Designing a minibinder against a betaproteobacterial acyltransferase

The target is a protein from Betaproteobacteria annotated as an acyltransferase, or possibly one domain of it. Its site combines strands, neighbouring loops and short stretches of helix, and the binder is a helical protein of 93 residues. All structures and effects on binding described here come from computation, not experiment.

Target sequence: MTRALFAAALAFASAAANAAFDEAELMRQLAATTEVQSAYTERKTSPLLAAPLDNSGTLTYRRPNVIEKNVASPRREKLRILADEVVVERNGQERRIAIASQPTLAAFAASLRGVLSGDSAVLRKYFKLRVSGAEEAWSLELVPIDAAVSRYVERVVVEGRGGRVGRIETFEVSGDRTVLELR

Starting binder: SEKEEAERIIKGMKDRLEKIRENEGDIFAEEIKKIEKLLDEFLELFRKGKIPLKIINEVAEIFVEYVSAIIFNLDKVIKNLEELLEEVKKENQ

Predicted complex (target, then binder):
Amino acid sequence: MTRALFAAALAFASAAANAAFDEAELMRQLAATTEVQSAYTERKTSPLLAAPLDNSGTLTYRRPNVIEKNVASPRREKLRILADEVVVERNGQERRIAIASQPTLAAFAASLRGVLSGDSAVLRKYFKLRVSGAEEAWSLELVPIDAAVSRYVERVVVEGRGGRVGRIETFEVSGDRTVLELR
Amino acid sequence: SEKEEAERIIKGMKDRLEKIRENEGDIFAEEIKKIEKLLDEFLELFRKGKIPLKIINEVAEIFVEYVSAIIFNLDKVIKNLEELLEEVKKENQ
């Protein structure tokens, strides 16, 4: 009797918690994260390629806007997304690209920053958002509403748990697909 | 066949460059022209039997690495394709 009542109560509470998980709750949990440093793997497939392209390294996010992708393999490269520019660094050479100069770059920066920082206002500038799943296993779908972005991107799907992003999948109009896995 | 595959891959890259030209106007026009010329040269070498399909696959890898929905790093495509082309021409001497 007592064990059965505890099990029933726990199952009920779990179901109720799952039913309450929405965009606002997801963004709140993402926003509670002030720093991320994670190993990543990235796989790109394309109709043009005989085999996938793979790379790996570390991804760092620091509030308010700094994202750094440090590619360790197969070639060392550093990509930093700052408030107004992207800096690509390889072999001691830097190239700086103003985010405002390319609409798709602006959307990419907004996507990564918005997801990693839990900023839905930034995301809604370029995407329609749809959240599904539960706190322990959620999915966020981003469908472009901006014409410049929709010419190249069909959708982005982000998966994770709680305030932690685990996977980012980009579906390009070209048929290219990129999967970034965070560890 | 390998001939059909090489033609398909080169055409696919050209189709993507044309899409960028249509969408972005003249911003990348010079770079796109240079890449198209390089692609034509690789395909010509392939048709002459001077390079294998493997080289066309390497061209596609360079292209896909630096041309994405997010960042068009066309200068890197040009530099890497020019280096690859020089390498394969030395091997055919």

At the outset, binder helices 1 and 3 flank the target's Leu48 loop, while the binder loop after helix 3 lies against target Leu105, Phe108 and Tyr152. Each trial makes replacements in the template, the best binder so far, and is judged against it.

Trial 1 combines Arg16→Phe, Ile71→Val and Lys76→Leu, and is predicted to be neutral. Arg16 has a salt bridge to target Asp176, a hydrogen bond to Ser46 and contact with Leu48; phenylalanine trades these for the target's Tyr152 and Ser174. Val71 still reaches target Leu105. New packing may offset the lost polar bonds, and the template stays.

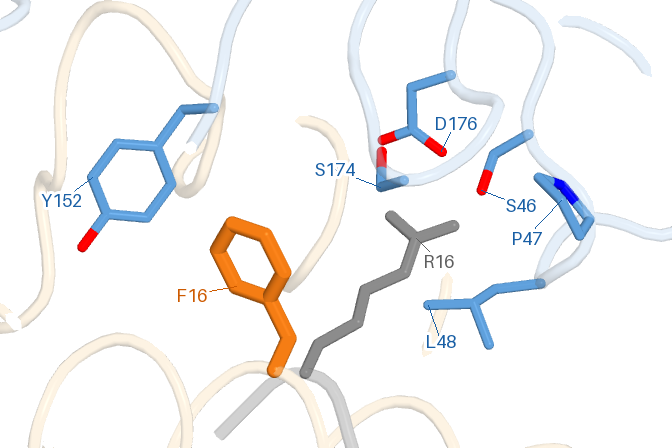
Arg16→Phe near target Ser46, Leu48, Tyr152, Ser174 and Asp176, with the old side chain gray, the new one orange and target residues blue. Dashes in these pictures mark polar contacts in a single prediction; the discussion ignores those that don't recur across predictions.

In trial 2, Asn23→Phe, Ala60→Trp and Ala69→Tyr are predicted to be strongly deleterious. The binder can no longer be placed reliably, so its new contacts are unknown. In the template, Ala60 rests on target Leu48, and Ala69 on target Tyr152 and Glu172. Large rings may not fit where these methyl groups sit.

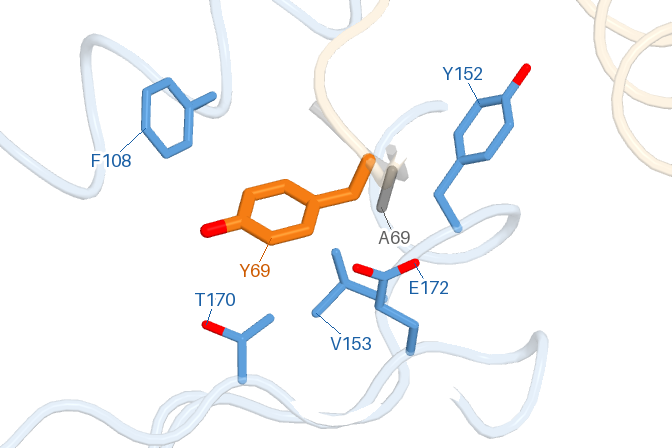
Ala69→Tyr with target Phe108, Tyr152, Val153, Thr170 and Glu172.

Trial 3 makes Asn23→Phe, Lys79→Glu and Asn80→Leu, a set predicted to be beneficial. Phe23 gives up asparagine's hydrogen bond to target Tyr152, still lies against that ring and Arg151, and bonds to Arg151 through its backbone. Glu79 and Leu80, in helix 4, come just within reach of target Gln93 and Arg90. Binder Tyr66 gains a hydrogen bond to target Glu77, while Ala60 and Phe63 loosen from target Leu48. The credit cannot be divided, and all three replacements enter the template.

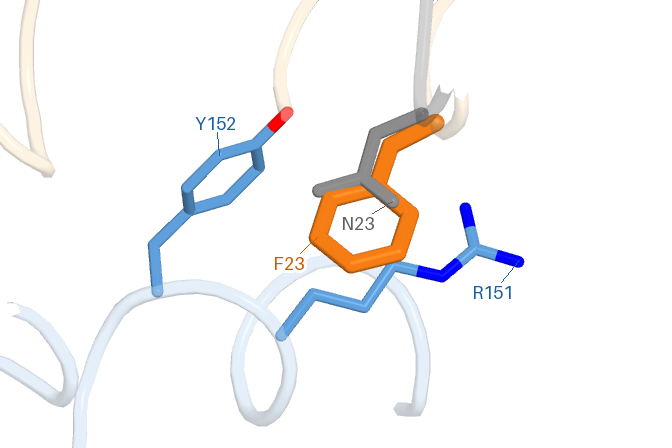
Asn23→Phe beside target Arg151 and Tyr152.

Ile20→Tyr, Glu61→Gln and Ala69→Leu, in trial 4, are predicted to be deleterious. Tyr20 makes fuller contact with target Tyr152, and Gln61 stays on target Leu49 and Leu53. Leu69, however, meets target Thr170 and loses alanine's backbone hydrogen bonds to Thr104 and Glu172, along with its packing. Binder Ile71 also leaves target Leu105, which suggests that bulk at 69 displaces the loop.

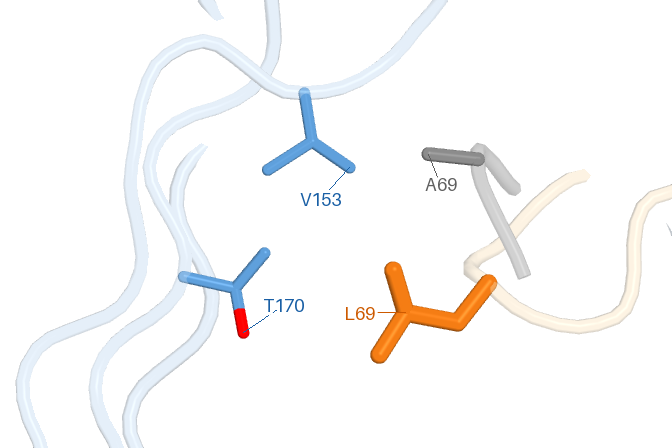
Ala69→Leu near target Val153 and Thr170, with the old binder laid onto the new pose.

For trial 5, with Arg16→Lys, Phe23→Asp and Val64→Arg, the predicted effect is deleterious. Lys16 keeps only the salt bridge to target Asp176, and Asp23 loses target Tyr152. Arg64 forms its own bridge to Asp176 and hydrogen bonds to target Thr45, Arg177 and Thr178, but drops valine's contact with Leu48 and its backbone bond to Lys44. The new polar bonds apparently fail to repay these losses.

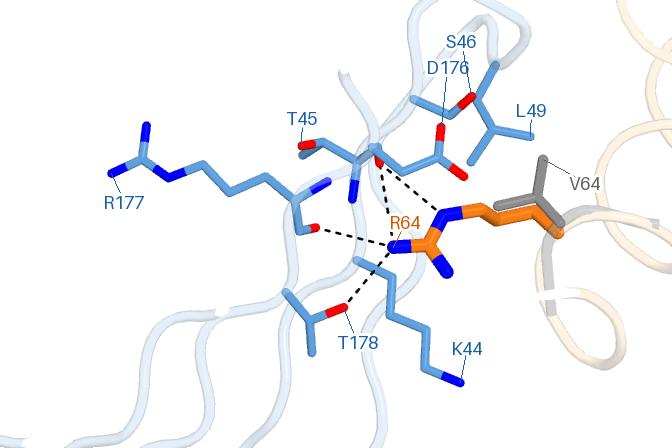
Val64→Arg among target Lys44, Thr45, Ser46, Leu49, Asp176, Arg177 and Thr178.

Trial 6 brings Glu65→Lys, Phe72→Ile and Leu80→Ser, and is predicted to be neutral. Reversing the charge at 65 swaps a salt bridge with target Arg75 for one with Glu77, though it puts lysine near the positive Arg90 and binder Tyr66 loses its bond to Glu77. Ile72 lets go of target Tyr152 but keeps the backbone bond to Gln102. Ser80 has no lasting contact. The target's mixed charges seem to accommodate either sign at 65.

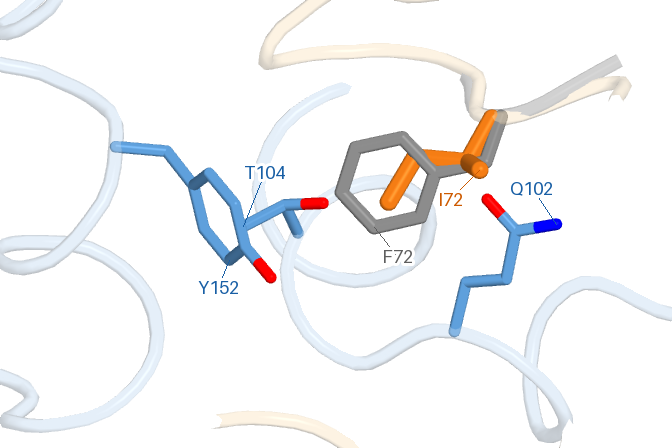
Phe72→Ile with target Gln102, Thr104 and Tyr152.

In trial 7, Phe23→Tyr, Glu61→Ala and Leu80→Tyr are predicted to be neutral together. Tyr23 covers target Arg151 and Tyr152 without the backbone bond. Ala61 only grazes target Leu49 and Leu53, while Tyr80 leans on target Arg90 and hydrogen bonds to it. Gains and losses may cancel.

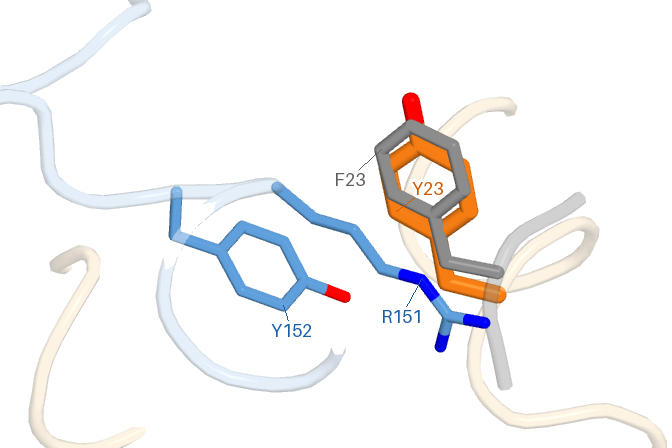
Phe23→Tyr against target Arg151 and Tyr152.

Trial 8 tests Phe23→Asn, Asn57→Gln and Ala69→Pro, with a neutral predicted result. Asn23 recovers its hydrogen bond to target Tyr152, cautioning against crediting phenylalanine alone for the earlier gain. Gln57 remains marginal, near target Ala50. Pro69 loses alanine's backbone bonds but nestles against target Tyr152, Val153 and Glu172; its compact ring may fit where leucine and tyrosine seem not to.

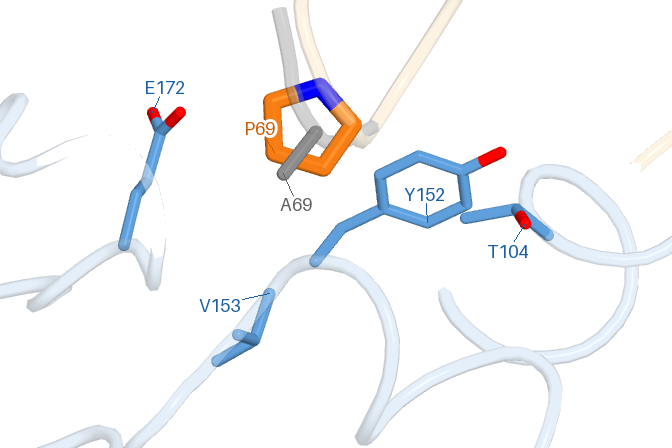
Ala69→Pro with target Thr104, Tyr152, Val153 and Glu172.

Arg8→Lys, Ile9→Leu and Phe23→Ile make up trial 9, which is predicted to be deleterious. Lys8 loses arginine's hydrogen bond to the backbone of target Pro47, although Leu9 and binder Phe63 close in on target Leu48. Ile23 stays against target Arg151 and Tyr152 without the backbone bond. Binder Val64 and Tyr66 lose bonds to target Lys44 and Glu77, so the cost may be spread across the interface.

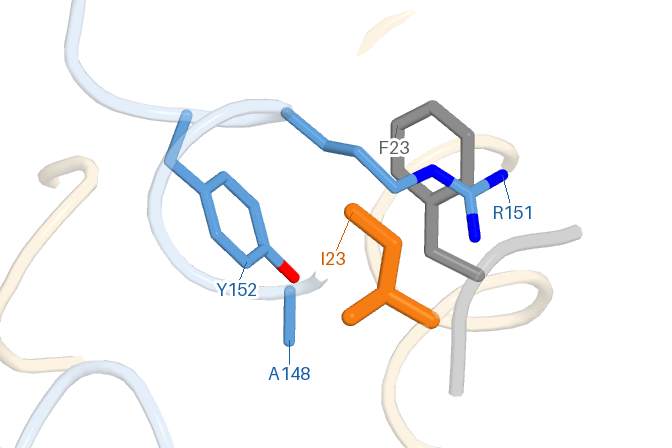
Phe23→Ile near target Ala148, Arg151 and Tyr152.

Trial 10, comprising Met13→Ile, Val64→Thr and Phe72→Tyr, is predicted to be deleterious. Position 13 still just brushes target Leu48. Thr64 keeps the backbone bond to target Lys44 but no longer packs against Lys44 or Ser46. Tyr72 adds a hydrogen bond to target Tyr152, while binder Phe23 loses its bond to Arg151. Threonine is close to valine in shape, so its hydroxyl may be unwelcome beside the target's leucines.

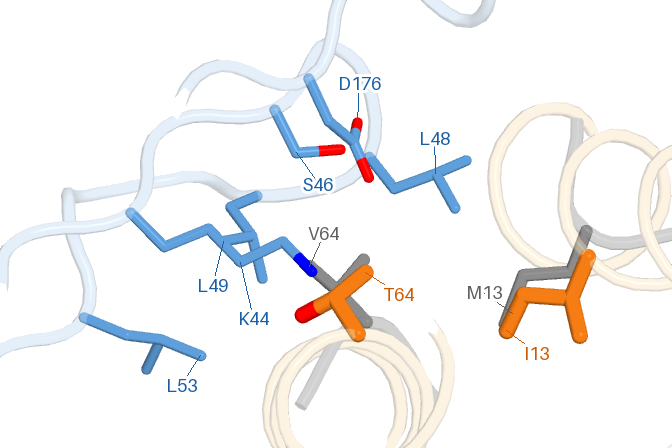
Val64→Thr and Met13→Ile with target Lys44, Ser46, Leu48, Leu49, Leu53 and Asp176.

With Tyr66→Trp, Asn73→Asp and Glu79→Ala, trial 11 is predicted to be neutral. Trp66 exchanges hydrogen bonds to target Glu77 and Arg90 for packing against Val88 and Arg90. Asp73 turns a hydrogen bond with target Arg95 into a salt bridge, and Ala79 gives up a faint contact. These strands appear to accept either polar bonding or an aromatic face.

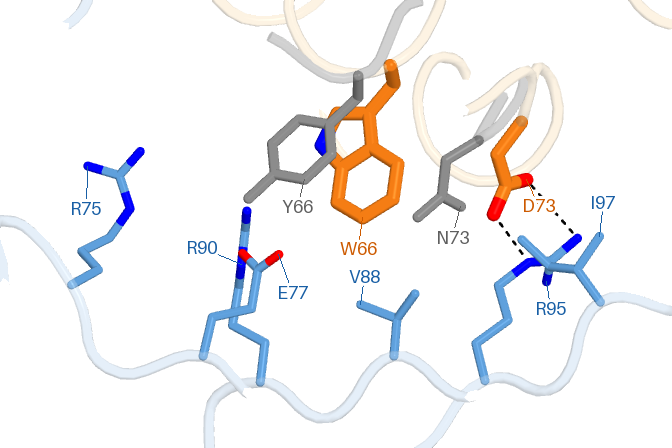
Tyr66→Trp and Asn73→Asp near target Glu77, Val88, Arg90 and Arg95.

Trial 12 introduces Ile70→Ala, Lys76→Leu and Glu86→Lys, and is predicted to be beneficial. Ala70 keeps contact with target Phe108 despite losing backbone bonds to Thr104 and Leu105. Leu76 removes a positive charge near target Arg90 and lies along Arg90 and Arg95, whose long side chains offer nonpolar surface. Binder Ile71 gains target Ile97, and Leu80 settles onto Arg90; Lys86 stays clear of the target. Relief of repulsion is plausible, but Leu76 was also in the neutral first trial and may depend on its neighbours. This design becomes the template.

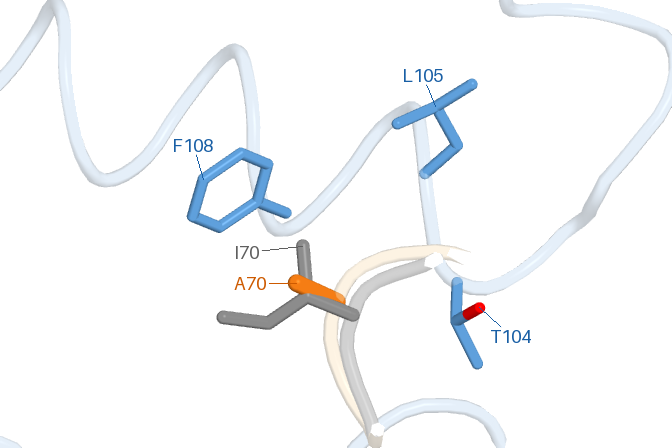
Ile70→Ala beside target Thr104, Leu105 and Phe108.

In trial 13, Ile9→Val, Ala60→Arg and Glu61→Ser are predicted to be deleterious. Val9 remains at the fringe of target Leu48. Arg60 hydrogen bonds to that residue's backbone and meets target Leu49 and Ala50, while Ser61 largely withdraws from Leu49 and Leu53. Since a similar withdrawal was tolerated with Ala61, bulk at 60 is a suspect, though the contacts do not show why.

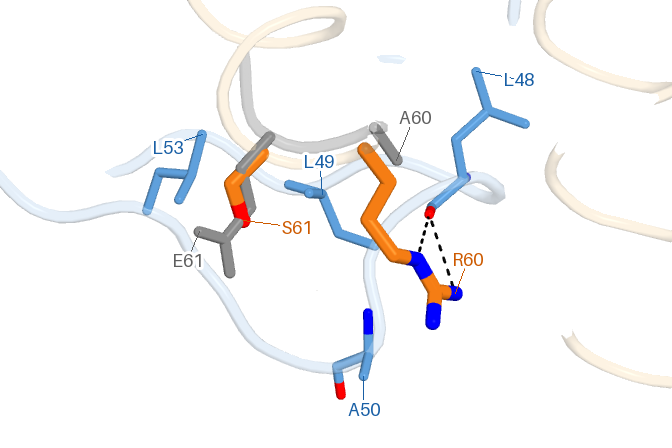
Ala60→Arg and Glu61→Ser with target Leu48, Leu49, Ala50 and Leu53.

The prediction for trial 14, Glu65→Gln, Ser68→Arg and Leu80→Val, is deleterious. Gln65 forfeits the salt bridge to target Arg75. Arg68 finds target Glu42 but also approaches the target's Lys44 and Lys69, where repulsion may outweigh the new bridge. Val80 stays on target Arg90, though binder Leu76 shifts from there to target Val88 and Ile71 from target Ile97 to Phe108.

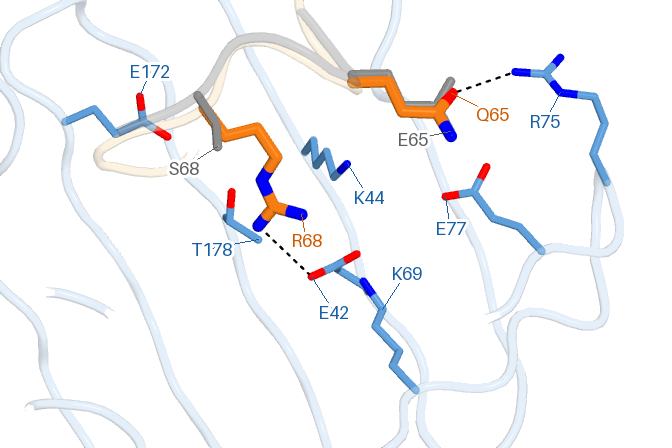
Ser68→Arg and Glu65→Gln among target Glu42, Lys44, Lys69, Arg75 and Glu77.

Trial 15 joins Gly12→Phe, Ile27→Pro and Glu79→Ala, and is predicted to be deleterious. Phe12 adds packing against target Leu48, but Ala79 loses the salt bridge that Glu79 makes with target Arg95 in this template. Pro27 drops a light contact with target Ser101 and may disturb helix 2. Binder Phe23 also loses its bond to target Arg151.

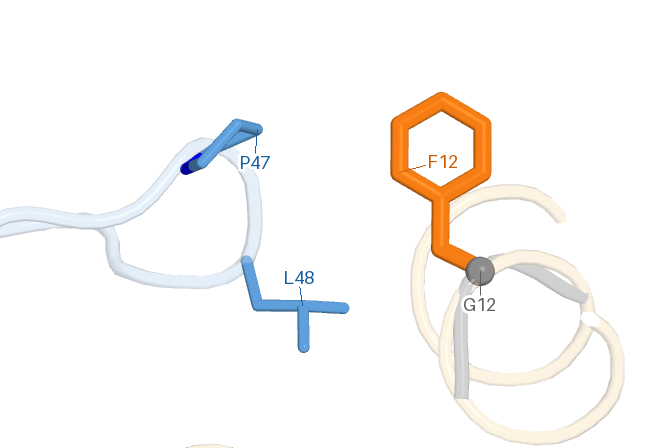
Gly12→Phe beside target Pro47 and Leu48.

Phe23→Leu, Glu65→Leu and Ser68→Asn, in trial 16, are predicted to be neutral. Leu23 reproduces phenylalanine's contacts with target Arg151 and Tyr152, so a ring seems unnecessary. Leu65 trades the bridge to target Arg75 for contact with Leu53, and Asn68 stays peripheral. Binder Lys19 gains a hydrogen bond to target Arg151 as Val64 loses its bond to target Lys44.

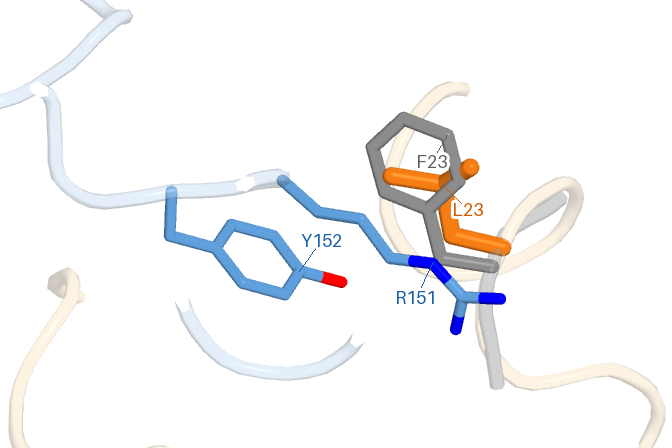
Phe23→Leu against target Arg151 and Tyr152.

Trial 17 makes Lys19→His, Ala60→Pro and Leu80→Phe, which are predicted to be strongly deleterious. His19 engages target Arg151 and Tyr152, while binder Phe23 loses its bond to the former and its contact with the latter. Phe80 stays on target Arg90. Pro60 presses on target Leu48 and Leu49, but proline cannot donate a helical backbone hydrogen bond and may distort helix 3, whose Val64 leaves target Ser46.

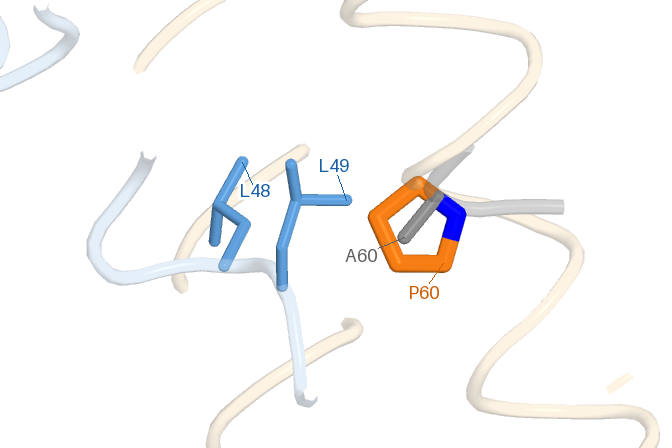
Ala60→Pro with target Leu48 and Leu49.

The best design is that of trial 12, carrying Phe23, Ala70, Leu76, Glu79, Leu80 and Lys86. It is predicted to be a large improvement on the start, with a confidently modelled interface.

Final binder: SEKEEAERIIKGMKDRLEKIREFEGDIFAEEIKKIEKLLDEFLELFRKGKIPLKIINEVAEIFVEYVSAAIFNLDLVIELLEELLKEVKKENQ

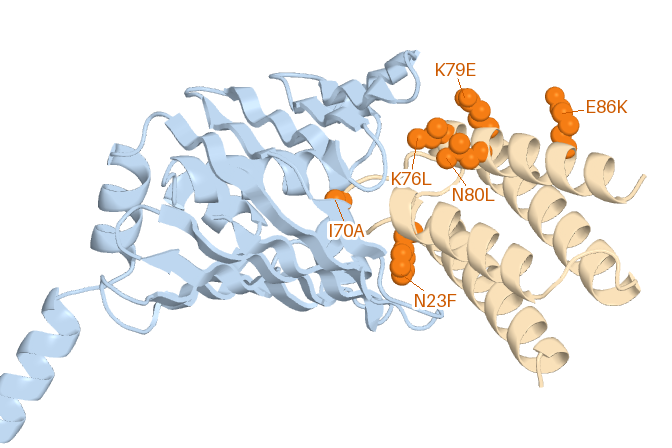
The final complex, with the target pale blue, the binder pale orange and side chains that differ from the start as orange spheres.

Although no replacement was tested alone, the predictions favor a consistent arrangement. Around target Leu48, Leu49 and Asp176, they favor compact, nonpolar Val64 and small Ala60, with Arg8 and Arg16 supplying polar bonds, though phenylalanine can serve at 16. Against target Arg151 and Tyr152, position 23 accepts phenylalanine, leucine, tyrosine or asparagine. In the binder loop, they favor alanine or proline at 69, alanine at 70 against target Phe108, and nonpolar side chains at 71 and 72. Facing target Arg90 and Arg95, they favor leucine at 76 and glutamate at 79, with Tyr66 or tryptophan nearby and some latitude at 80 and 65.

The designs predicted to fare worse argue against bulk at 60 or 69, polar side chains at 64, aspartate or isoleucine at 23, arginine at 68 beside the target's lysines, and proline within helices. Extra contacts often accompany a poorer prediction when existing ones are disturbed.